# Changes to an antibody Fv directed at a bacterial structural protein

An isoleucine that follows two consecutive prolines in a loop is the most distinctive residue of the site examined here. It belongs to a bacterial structural protein, and the binder is an antibody Fv made of a heavy (VH) and a light (VL) variable domain.

Target sequence, possibly a single domain of the protein: MENSQFTDRSLPRGIRNNNPGNIEKTGDAWQGLASVQPDSRFFTFSDPVYGVRALAKIIRNYRDRYGINTVQGIINRWAPPIENNTGAYVQAVASAVGVGPTEPLTWDAGQLRALVSSIIHHENGQQPYSMALIDDGISRAGWA

Starting design: VH: QVQLVQSGAELKKPGSSVKVSCKASGYTENVPYLNWVKQAPGQGLEWIGRIDIFIGEAHYNQDFKDKATLTVDKSTNTAYMELSSLRSEDTAVYYCARSVKGVIVDWGQGTLVTVSS VL: DIQMTQSPSTLSASVGDRVTITCKASENIYNDLSWYQQKPGKAPKLLIYGASNRLTGVPSRFSGSGSGTDFTLTISSLQPDDFATYYCGQQSYSGNTFGQGTKVEVK

Structure prediction before any mutation:
């Protein structure tokens, strides 16, 4: 039986799915996936903390696997342009983090919180989660 | 813009295999997903699968998982599709195509594979 | 699998006509629908993404609408360059699924 949130069409898709990063389905297993997967394109998590964790884990992989260390680098990979229109997304996130778009990140807790929160806001048109939930998801992704 | 250039037409006998290449060039700053799409003569578009050029992870249409094998050479941004055990129904134009957020944005010119008994 | 049902299969029209092509998804795909144009001997090309977003360079006579399961491509005043085959497409976990195509041909 599905969670009633998972069918609530008044919620943005990422919020409905507890997947605020809108992480597309793959053959990979993620911690905290819901037992039902009602969205045909995006994973559904059982709790938003797992969706935040997954988002934070992907950003950590960008740093660790690809050496990506700037807001521009992250957003260009996260939301590659169909046309060259990703610039507004980059600017909004960079402003929220308090860095230039190509300024190397220090990856401190404040930057991580701002980075994750601003991506969630852009993906969903809102950021409804407490900072405690955001920090918990980041911690669960293994950020030091 | 991204350009996708495919290898040339192939004429094959039943039972053989073929390997089609797709080289991406131009604006490719991120990890492109390359898709392969079949179009048999006079028919519509049928998705075969996609591959992440950067990490080599492939995802297949179930109908093609025993027919097609997708690989990449990360150093040259070139994807390959190998079709095995060719039959006459494999005669088609095969496209490689780049997708972004689930939208196919750029298409290669297509490669005609003809399987003639 | 998500099935995409496109109608009509073939459409005869004259220059200047308003042309409407529909695409129905077997389940809710939100606005995750694209429209493609293909001319004989050529690769398809993207016209519209996200159901209604016209790609830069695509003439304003092309418009897309719909969400959920029912989508429409409209050509407000058909031009000679518009005789082609049109496909809708979507992406899901199992990959991309296309409608069977609509051939728009001269009356």
């Amino acid at each position: 039986m599905e969670n009633s949130q998972f069918t609530d069409r008044s919620l943005p898709r990422g919020i409905r799915n507890n997947n605020p990063g809108n992480i597309e389905k793959t053959g990979d297993a993620w911690q905290g996936l819901a037992s039902v997967q009602p969205d045909s394109r995006f994973f559904t998590f059982s709790d938003p903390v797992y969706g935040v964790r997954a988002l934070a884990k992907i950003i950590r992989n960008y740093r660790d696997r690809y050496g990506i260390n700037t807001v521009q680098g992250i957003i260009n990979r996260w939301a590659p342009p169909i046309e060259n229109n990703t610039g507004a997304y980059v600017q909004a996130v960079a402003s929220a983090v308090g860095v230039g778009p190509t300024e190397p990140l220090t990856w401190d807790a404040g930057q991580l919180r701002a980075l994750v929160s601003s991506i969630i806001h852009h993906e969903n048109g809102q950021q409804p989660y407490s900072m405690a939930l955001i920090d918990d998801g980041i911690s669960r992704a293994g950020w030091a | 813009q991204v350009q996708l250039v495919q290898s040339g037409a192939e004429l094959k006998k039943p039972g053989s295999s073929v390997k089609v290449s797709c080289k991406a060039s131009g604006y490719t700053e991120n990890v492109p997903y390359l898709n392969w799409v079949k179009q048999a003569p006079g028919q519509g578009l049928e998705w075969i699968g996609r591959i992440d050029i950067f990490i080599g992870e492939a995802h297949y249409n179930q109908d093609f998982k025993d027919k097609a094998t997708l690989t990449v050479d990360k150093s040259t941004n070139t994807a390959y599709m190998e079709l095995s055990s060719l039959r006459s129904e494999d005669t088609a134009v095969y496209y490689c195509a780049r997708s972004v957020k689930g939208v196919i944005v750029d298409w290669g010119q297509g490669t005609l594979v003809t399987v003639s008994s | 699998d998500i099935q995409m049902t496109q109608s009509p299969s073939t459409l005869s029209a004259s220059v200047g006509d308003r042309v409407t092509i529909t695409c129905k998804a077997s389940e809710n795909i939100y606005n995750d629908l694209s429209w493609y144009q293909q001319k004989p001997g050529k690769a398809p090309k993207l016209l519209i993404y996200g159901a209604s977003n016209r790609l830069t360079g695509v003439p304003s006579r092309f418009s897309g609408s719909g969400s959920g399961t029912d989508f429409t491509l409209t050509i407000s005043s058909l031009q000679p360059d518009d005789f082609a085959t049109y496909y809708c497409g979507q992406q899901s976990y199992s990959g991309n699924t296309f409608g069977q195509g609509t051939k728009v041909e001269v009356k």

All structures and effects on binding are computed, reflecting how a predictive model judges the interface, and none is measured. Numbering runs sequentially along each chain and follows no antibody convention. Each variant is made from, and compared with, the current lead, the best design up to that point. The first lead is the starting design, which has no reliable placement on the target, so its contacts are unknown.

## 1. VH V31E/I55D/V100F

This variant puts acids in place of hydrophobic residues in CDR-H1 and CDR-H2, and an aromatic ring in place of a CDR-H3 valine. Predicted affinity decreases, and the changes are dropped. The variant has no dependable pose either, and the loss cannot be assigned to any one change.

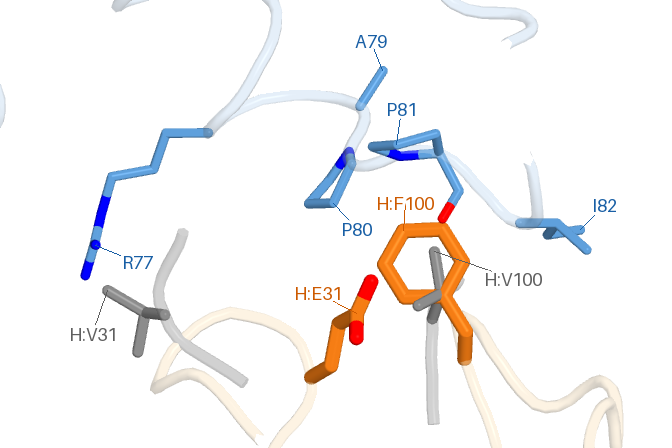
VH V100F and VH V31E are shown with target R77, P80, P81 and I82, with old side chains in gray, new ones in orange and target residues in blue. Here and below, any dashes link polar atoms that lie close in one sampled model; only those that persist from model to model count as bonds in the text.

## 2. VH E57N/VL I29E

A CDR-H2 glutamate becomes a neutral amide, while a CDR-L1 isoleucine becomes an acid. Predicted affinity is about the same, so the current lead stays. Moving a negative charge from one chain to the other leaves the binder's placement unresolved.

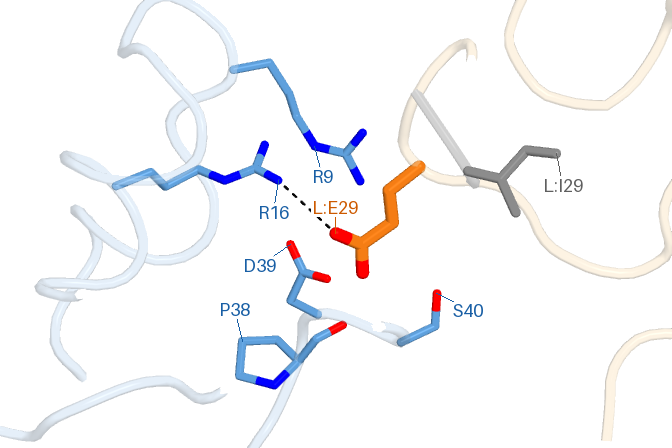
VL I29E is shown with target R9, R16, D39 and S40.

## 3. VL Y93P

Proline replaces a CDR-L3 tyrosine, removing the aromatic ring and restricting the backbone. The variant is predicted to bind about as tightly as the current lead and is not kept. Tolerance of so different a residue suggests that the tyrosine contributes little in this background.

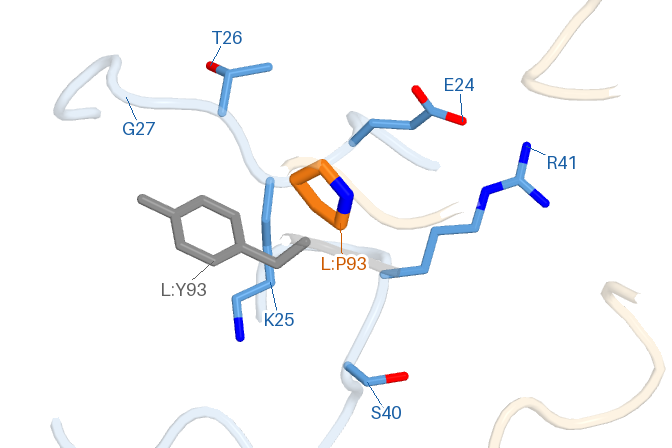
VL Y93P appears with target E24, K25, T26 and S40.

## 4. VH V100M

The short, branched valine in CDR-H3 gives way to a longer, flexible methionine. This variant is predicted to bind more weakly and is discarded. No contacts are available to explain the loss, but a preference for a compact side chain would fit both this result and the earlier variant containing phenylalanine.

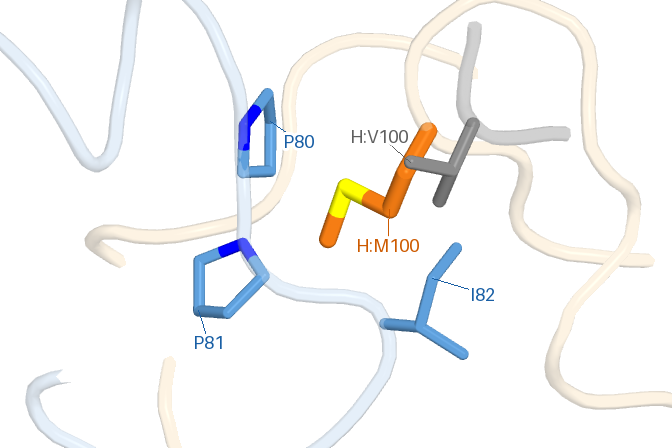
VH V100M is drawn with target P80, P81 and I82.

## 5. VH E29D

A CDR-H1 acid is shortened by one methylene group and keeps its charge. Predicted affinity holds roughly steady, and glutamate is retained. The reach of this carboxylate appears to matter little.

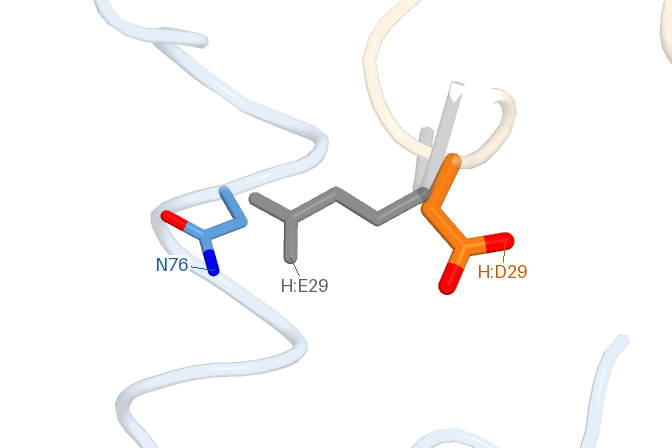
VH E29D is shown with target N76.

## 6. VH F54I/VH V100W/VL L55Y

CDR-H2 loses an aromatic ring, while CDR-H3 and CDR-L2 each gain an aromatic residue. Predicted affinity decreases, leaving the current lead in place. The result again fits a size limit at VH 100, although the accompanying changes could be responsible and the pose remains uncertain.

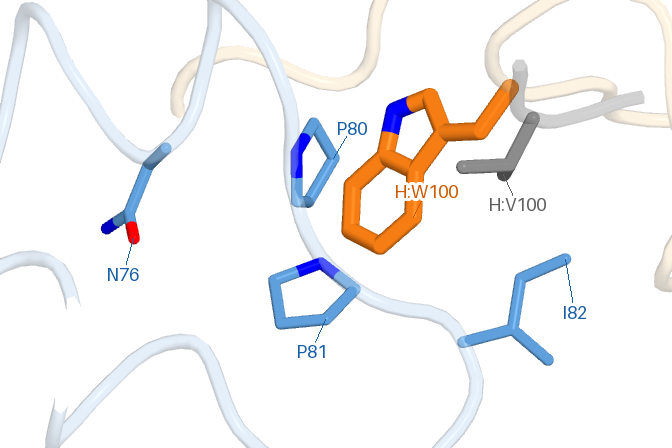
VH V100W appears with target N76, P80, P81 and I82.

## 7. VL Y93W

The CDR-L3 tyrosine is exchanged for the larger tryptophan. There is no appreciable shift in predicted affinity, and the change is set aside. Extra aromatic surface here seems to offer nothing to a binder that still lacks a settled position.

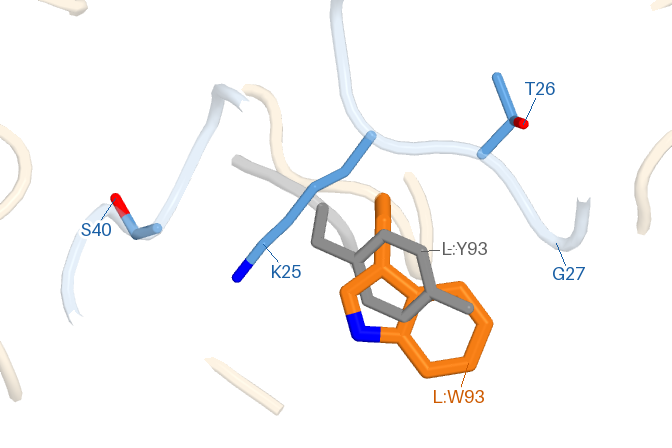
VL Y93W is drawn with target K25, T26, G27 and S40.

## 8. VL Y93F

Phenylalanine keeps the ring of the same tyrosine and removes its hydroxyl. Predicted affinity is essentially unchanged, so tyrosine stays. With proline, tryptophan and phenylalanine all tolerated, the starting design appears to depend on neither the ring nor the hydroxyl.

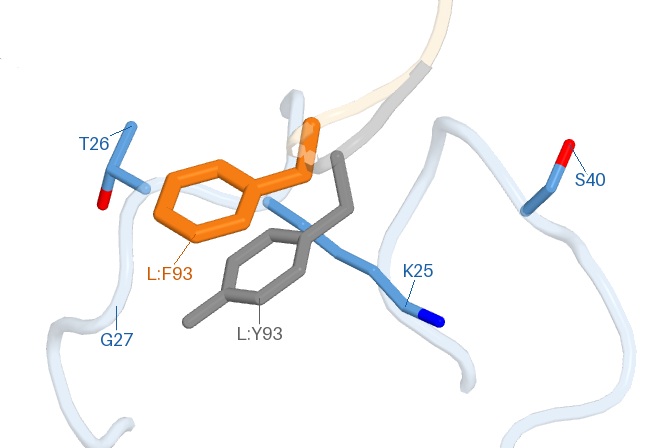
VL Y93F is shown with target K25, T26, G27 and S40.

## 9. VL S92R

A small CDR-L3 serine becomes a long, positively charged arginine. The resulting Fv is predicted to bind more weakly, and serine is kept. Either bulk or charge could be the cause; without a trustworthy pose, the two cannot be separated.

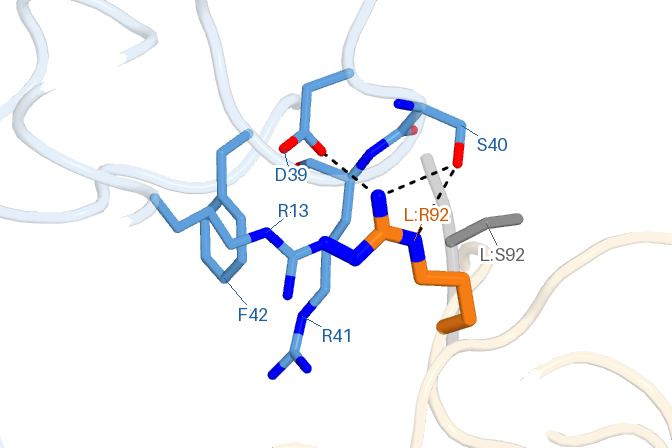
VL S92R appears with target R13, D39, S40 and R41.

## 10. VH F54D/VL D32R

Aspartate replaces the CDR-H2 phenylalanine, and a CDR-L1 aspartate reverses its charge by becoming arginine. Predicted affinity decreases, and neither change is carried forward. Lost hydrophobic surface and the charge reversal are both plausible causes, with no contacts to decide between them.

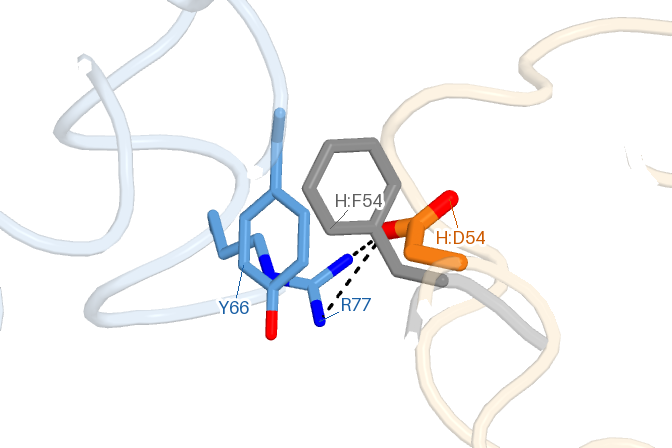
VH F54D is shown with target Y66 and R77, with the old binder laid onto the new pose.

## 11. VH V31Q/VH K101Y/VL Y93D

This variant makes a CDR-H1 valine polar, swaps a CDR-H3 lysine for tyrosine and places an acid in CDR-L3. It is predicted to bind more weakly and is dropped. VL 93 tolerates several uncharged residues, but aspartate is not tested alone, so any of the changes may account for the loss.

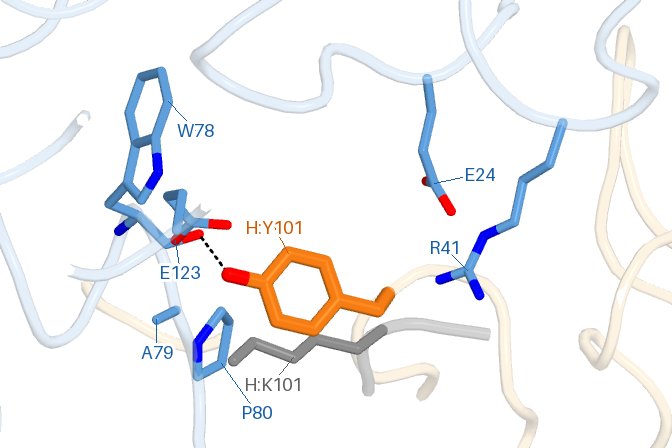
VH K101Y is drawn with target E24, R41, W78, A79 and E123.

## 12. VH R50N/VL Y30R

An arginine in CDR-H2 becomes asparagine, and a tyrosine in CDR-L1 becomes arginine. Predicted affinity decreases, so the starting design remains the current lead. This is another loss involving an arginine added to a VL loop, which hints that positive charge there is unfavorable, though no reliable structure supports the idea.

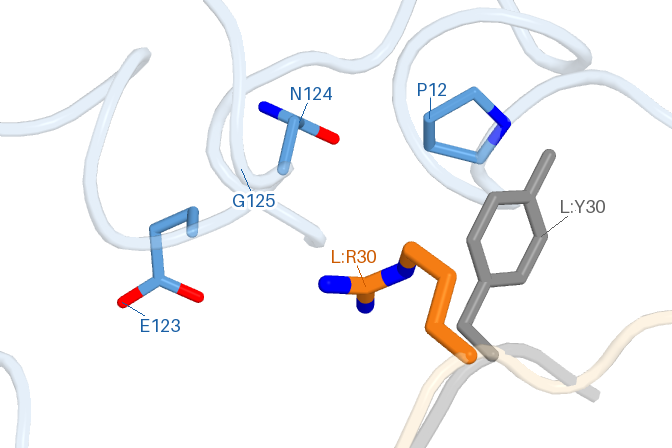
VL Y30R is shown with target P12, E123 and N124, with the old binder superimposed on the new pose.

## 13. VH K101R/VL Y30D/VL Q91W

The CDR-H3 lysine becomes arginine, the CDR-L1 tyrosine becomes aspartate and a CDR-L3 glutamine becomes tryptophan. None of the old residues has known contacts. Predicted affinity increases, and this variant becomes the current lead.

The binder now takes a defined pose. VH R101 forms a salt bridge with target E123, rests against target A79 and hydrogen-bonds through its backbone to target R41. VL D30 forms salt bridges with target R9, R13 and R16 and lies against R13, although it is also near the like charge of target D39. VL W91 presses on target R41.

Charge complementarity is a likely reason for the gain: an acid faces a cluster of arginines, and a guanidinium group reaches a glutamate. Because the changes arrive together, none can be credited individually.

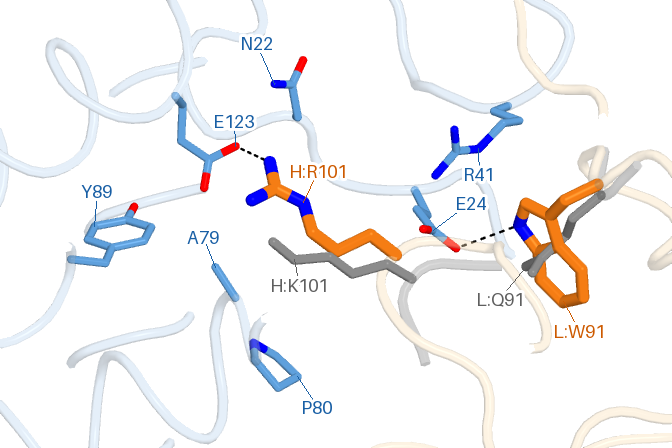
VH K101R and VL Q91W appear with target E24, R41, A79 and E123.

## 14. VH I55K/VL D32T/VL L55N

In the current lead, VH I55 in CDR-H2 lies against target Y66, VL D32 in CDR-L1 forms salt bridges with target R13 and R41, and VL L55 in CDR-L2 contacts target E83. With lysine, threonine and asparagine in their places, predicted affinity decreases sharply, and the variant is discarded.

The binder can no longer be placed with confidence. Threonine cannot supply the charge that pairs with the arginines, and the other changes make hydrophobic contact residues polar. Any or all of these effects could underlie the large loss.

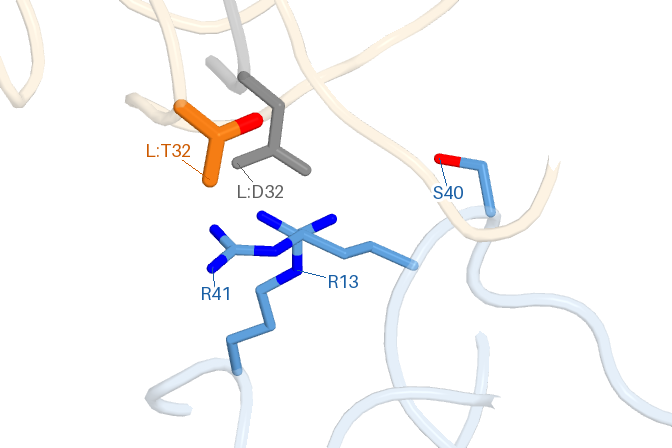
VL D32T is drawn with target R13, S40 and R41.

## 15. VH F54L

Leucine replaces the CDR-H2 phenylalanine, which touches target Y66, I68 and R77. Predicted affinity stays about level, and phenylalanine is retained. Leucine still meets target Y66 and R77 but no longer reaches I68, suggesting that a smaller hydrophobic group suffices and that the I68 contact adds little.

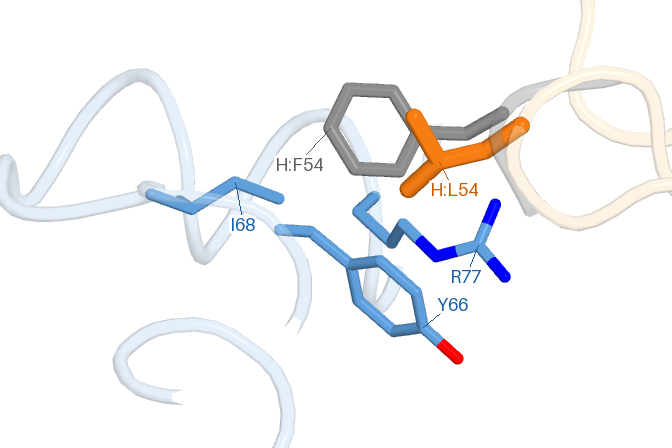
VH F54L is shown with target Y66, I68 and R77.

## 16. VL W91G

The CDR-L3 tryptophan, which rests on target R41, is reduced to glycine. The variant is predicted to bind more tightly and becomes the current lead.

Glycine only grazes target R41, but contacts shift elsewhere. VH N30 now lies against target P80 and P81, and the backbone of VL N28 hydrogen-bonds to target S40. Meanwhile, VL S92 loses contact with target S40, and VL Y93 gives up its packing with target K25 and its main-chain hydrogen bond with target S40.

Removing the bulky ring, or loosening the loop, may let the whole Fv settle differently. Tryptophan is evidently dispensable despite arriving in an improved variant, although glycine is not compared directly with the original glutamine.

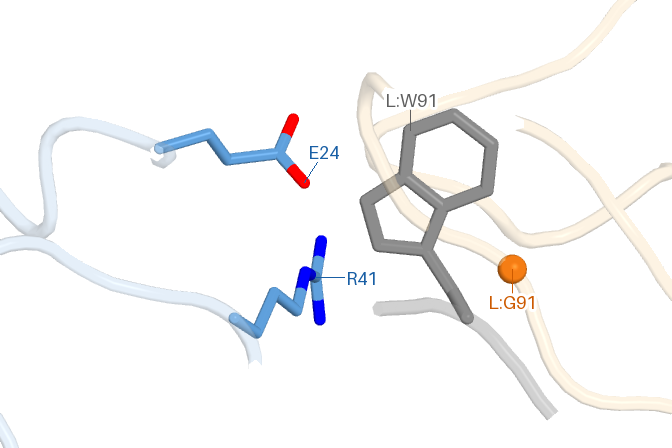
VL W91G appears with target E24 and R41.

## 17. VH P32I/VL D30E

Isoleucine replaces a CDR-H1 proline that touches target P80, and glutamate lengthens the CDR-L1 acid that pairs with target R9, R13 and R16. Predicted affinity increases, and both changes are kept.

VH I32 retains the contact with target P80 and also reaches target R77, while VH N30 loses its contact with P80. VL E30 keeps the salt bridges to target R9 and R16, touches target R13 without a salt bridge and remains near target D39. Broader packing by isoleucine may explain the gain, but the longer acid could also contribute.

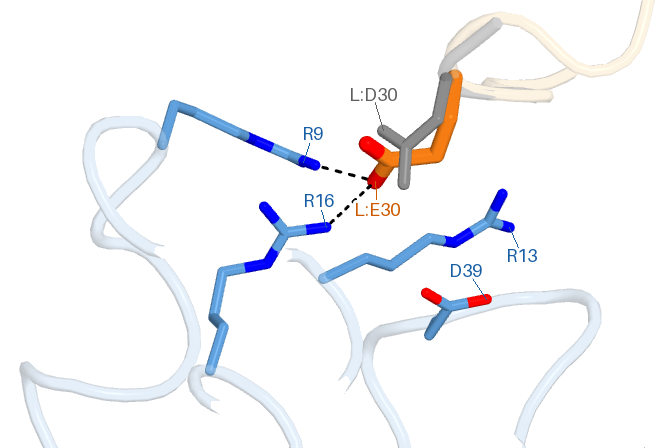
VL D30E is drawn with target R9, R13, R16 and D39.

## The final design and what the target favors

Variant 17 is the best design overall. It differs from the start by VH P32I/K101R and VL Y30E/Q91G, has a confidently modelled interface and is predicted to bind far more tightly.

Final design: VH: QVQLVQSGAELKKPGSSVKVSCKASGYTENVIYLNWVKQAPGQGLEWIGRIDIFIGEAHYNQDFKDKATLTVDKSTNTAYMELSSLRSEDTAVYYCARSVRGVIVDWGQGTLVTVSS VL: DIQMTQSPSTLSASVGDRVTITCKASENIENDLSWYQQKPGKAPKLLIYGASNRLTGVPSRFSGSGSGTDFTLTISSLQPDDFATYYCGQGSYSGNTFGQGTKVEVK

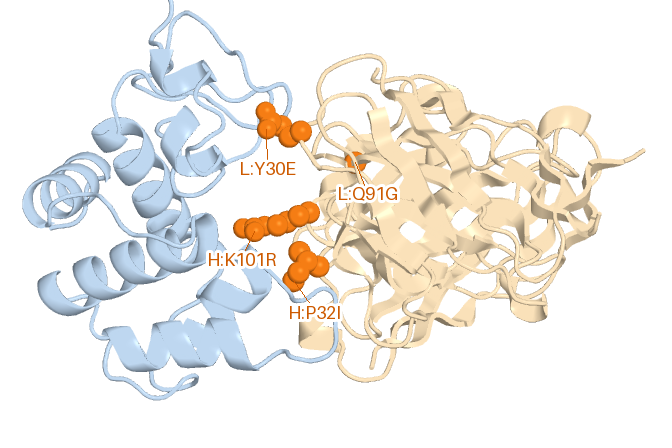
The whole final complex shows the target in pale blue, the binder in pale orange and the side chains that differ from the start as orange spheres.

The predictions favor a binder that answers the target's charges. Acids at VL 30 and VL 32 face target R9, R13, R16 and R41, while VH D52 pairs with target R77. Arginine at VH 101 pairs with target E123 and hydrogen-bonds to the backbone of target W78. These preferences rest on modelled contacts and, where tested, on combined changes.

They also favor hydrophobic cover for the target loop at P80, P81 and I82. VH V100, V103 and V105 and framework VL Y49 surround target I82, VH I32 and V100 meet target P80, and VH R98 hydrogen-bonds to the loop's backbone. VH I55 adds packing against target Y66, and VL L55 and T56 engage target E83.

At VL 91, the predictions prefer glycine to tryptophan. They argue against enlarging VH V100 or placing arginine at VL 92. Less directly, they disfavor arginine at VL 30 or VL 32, and the largest predicted loss comes from removing the VL 32 acid together with the hydrophobic side chains at VH 55 and VL 55.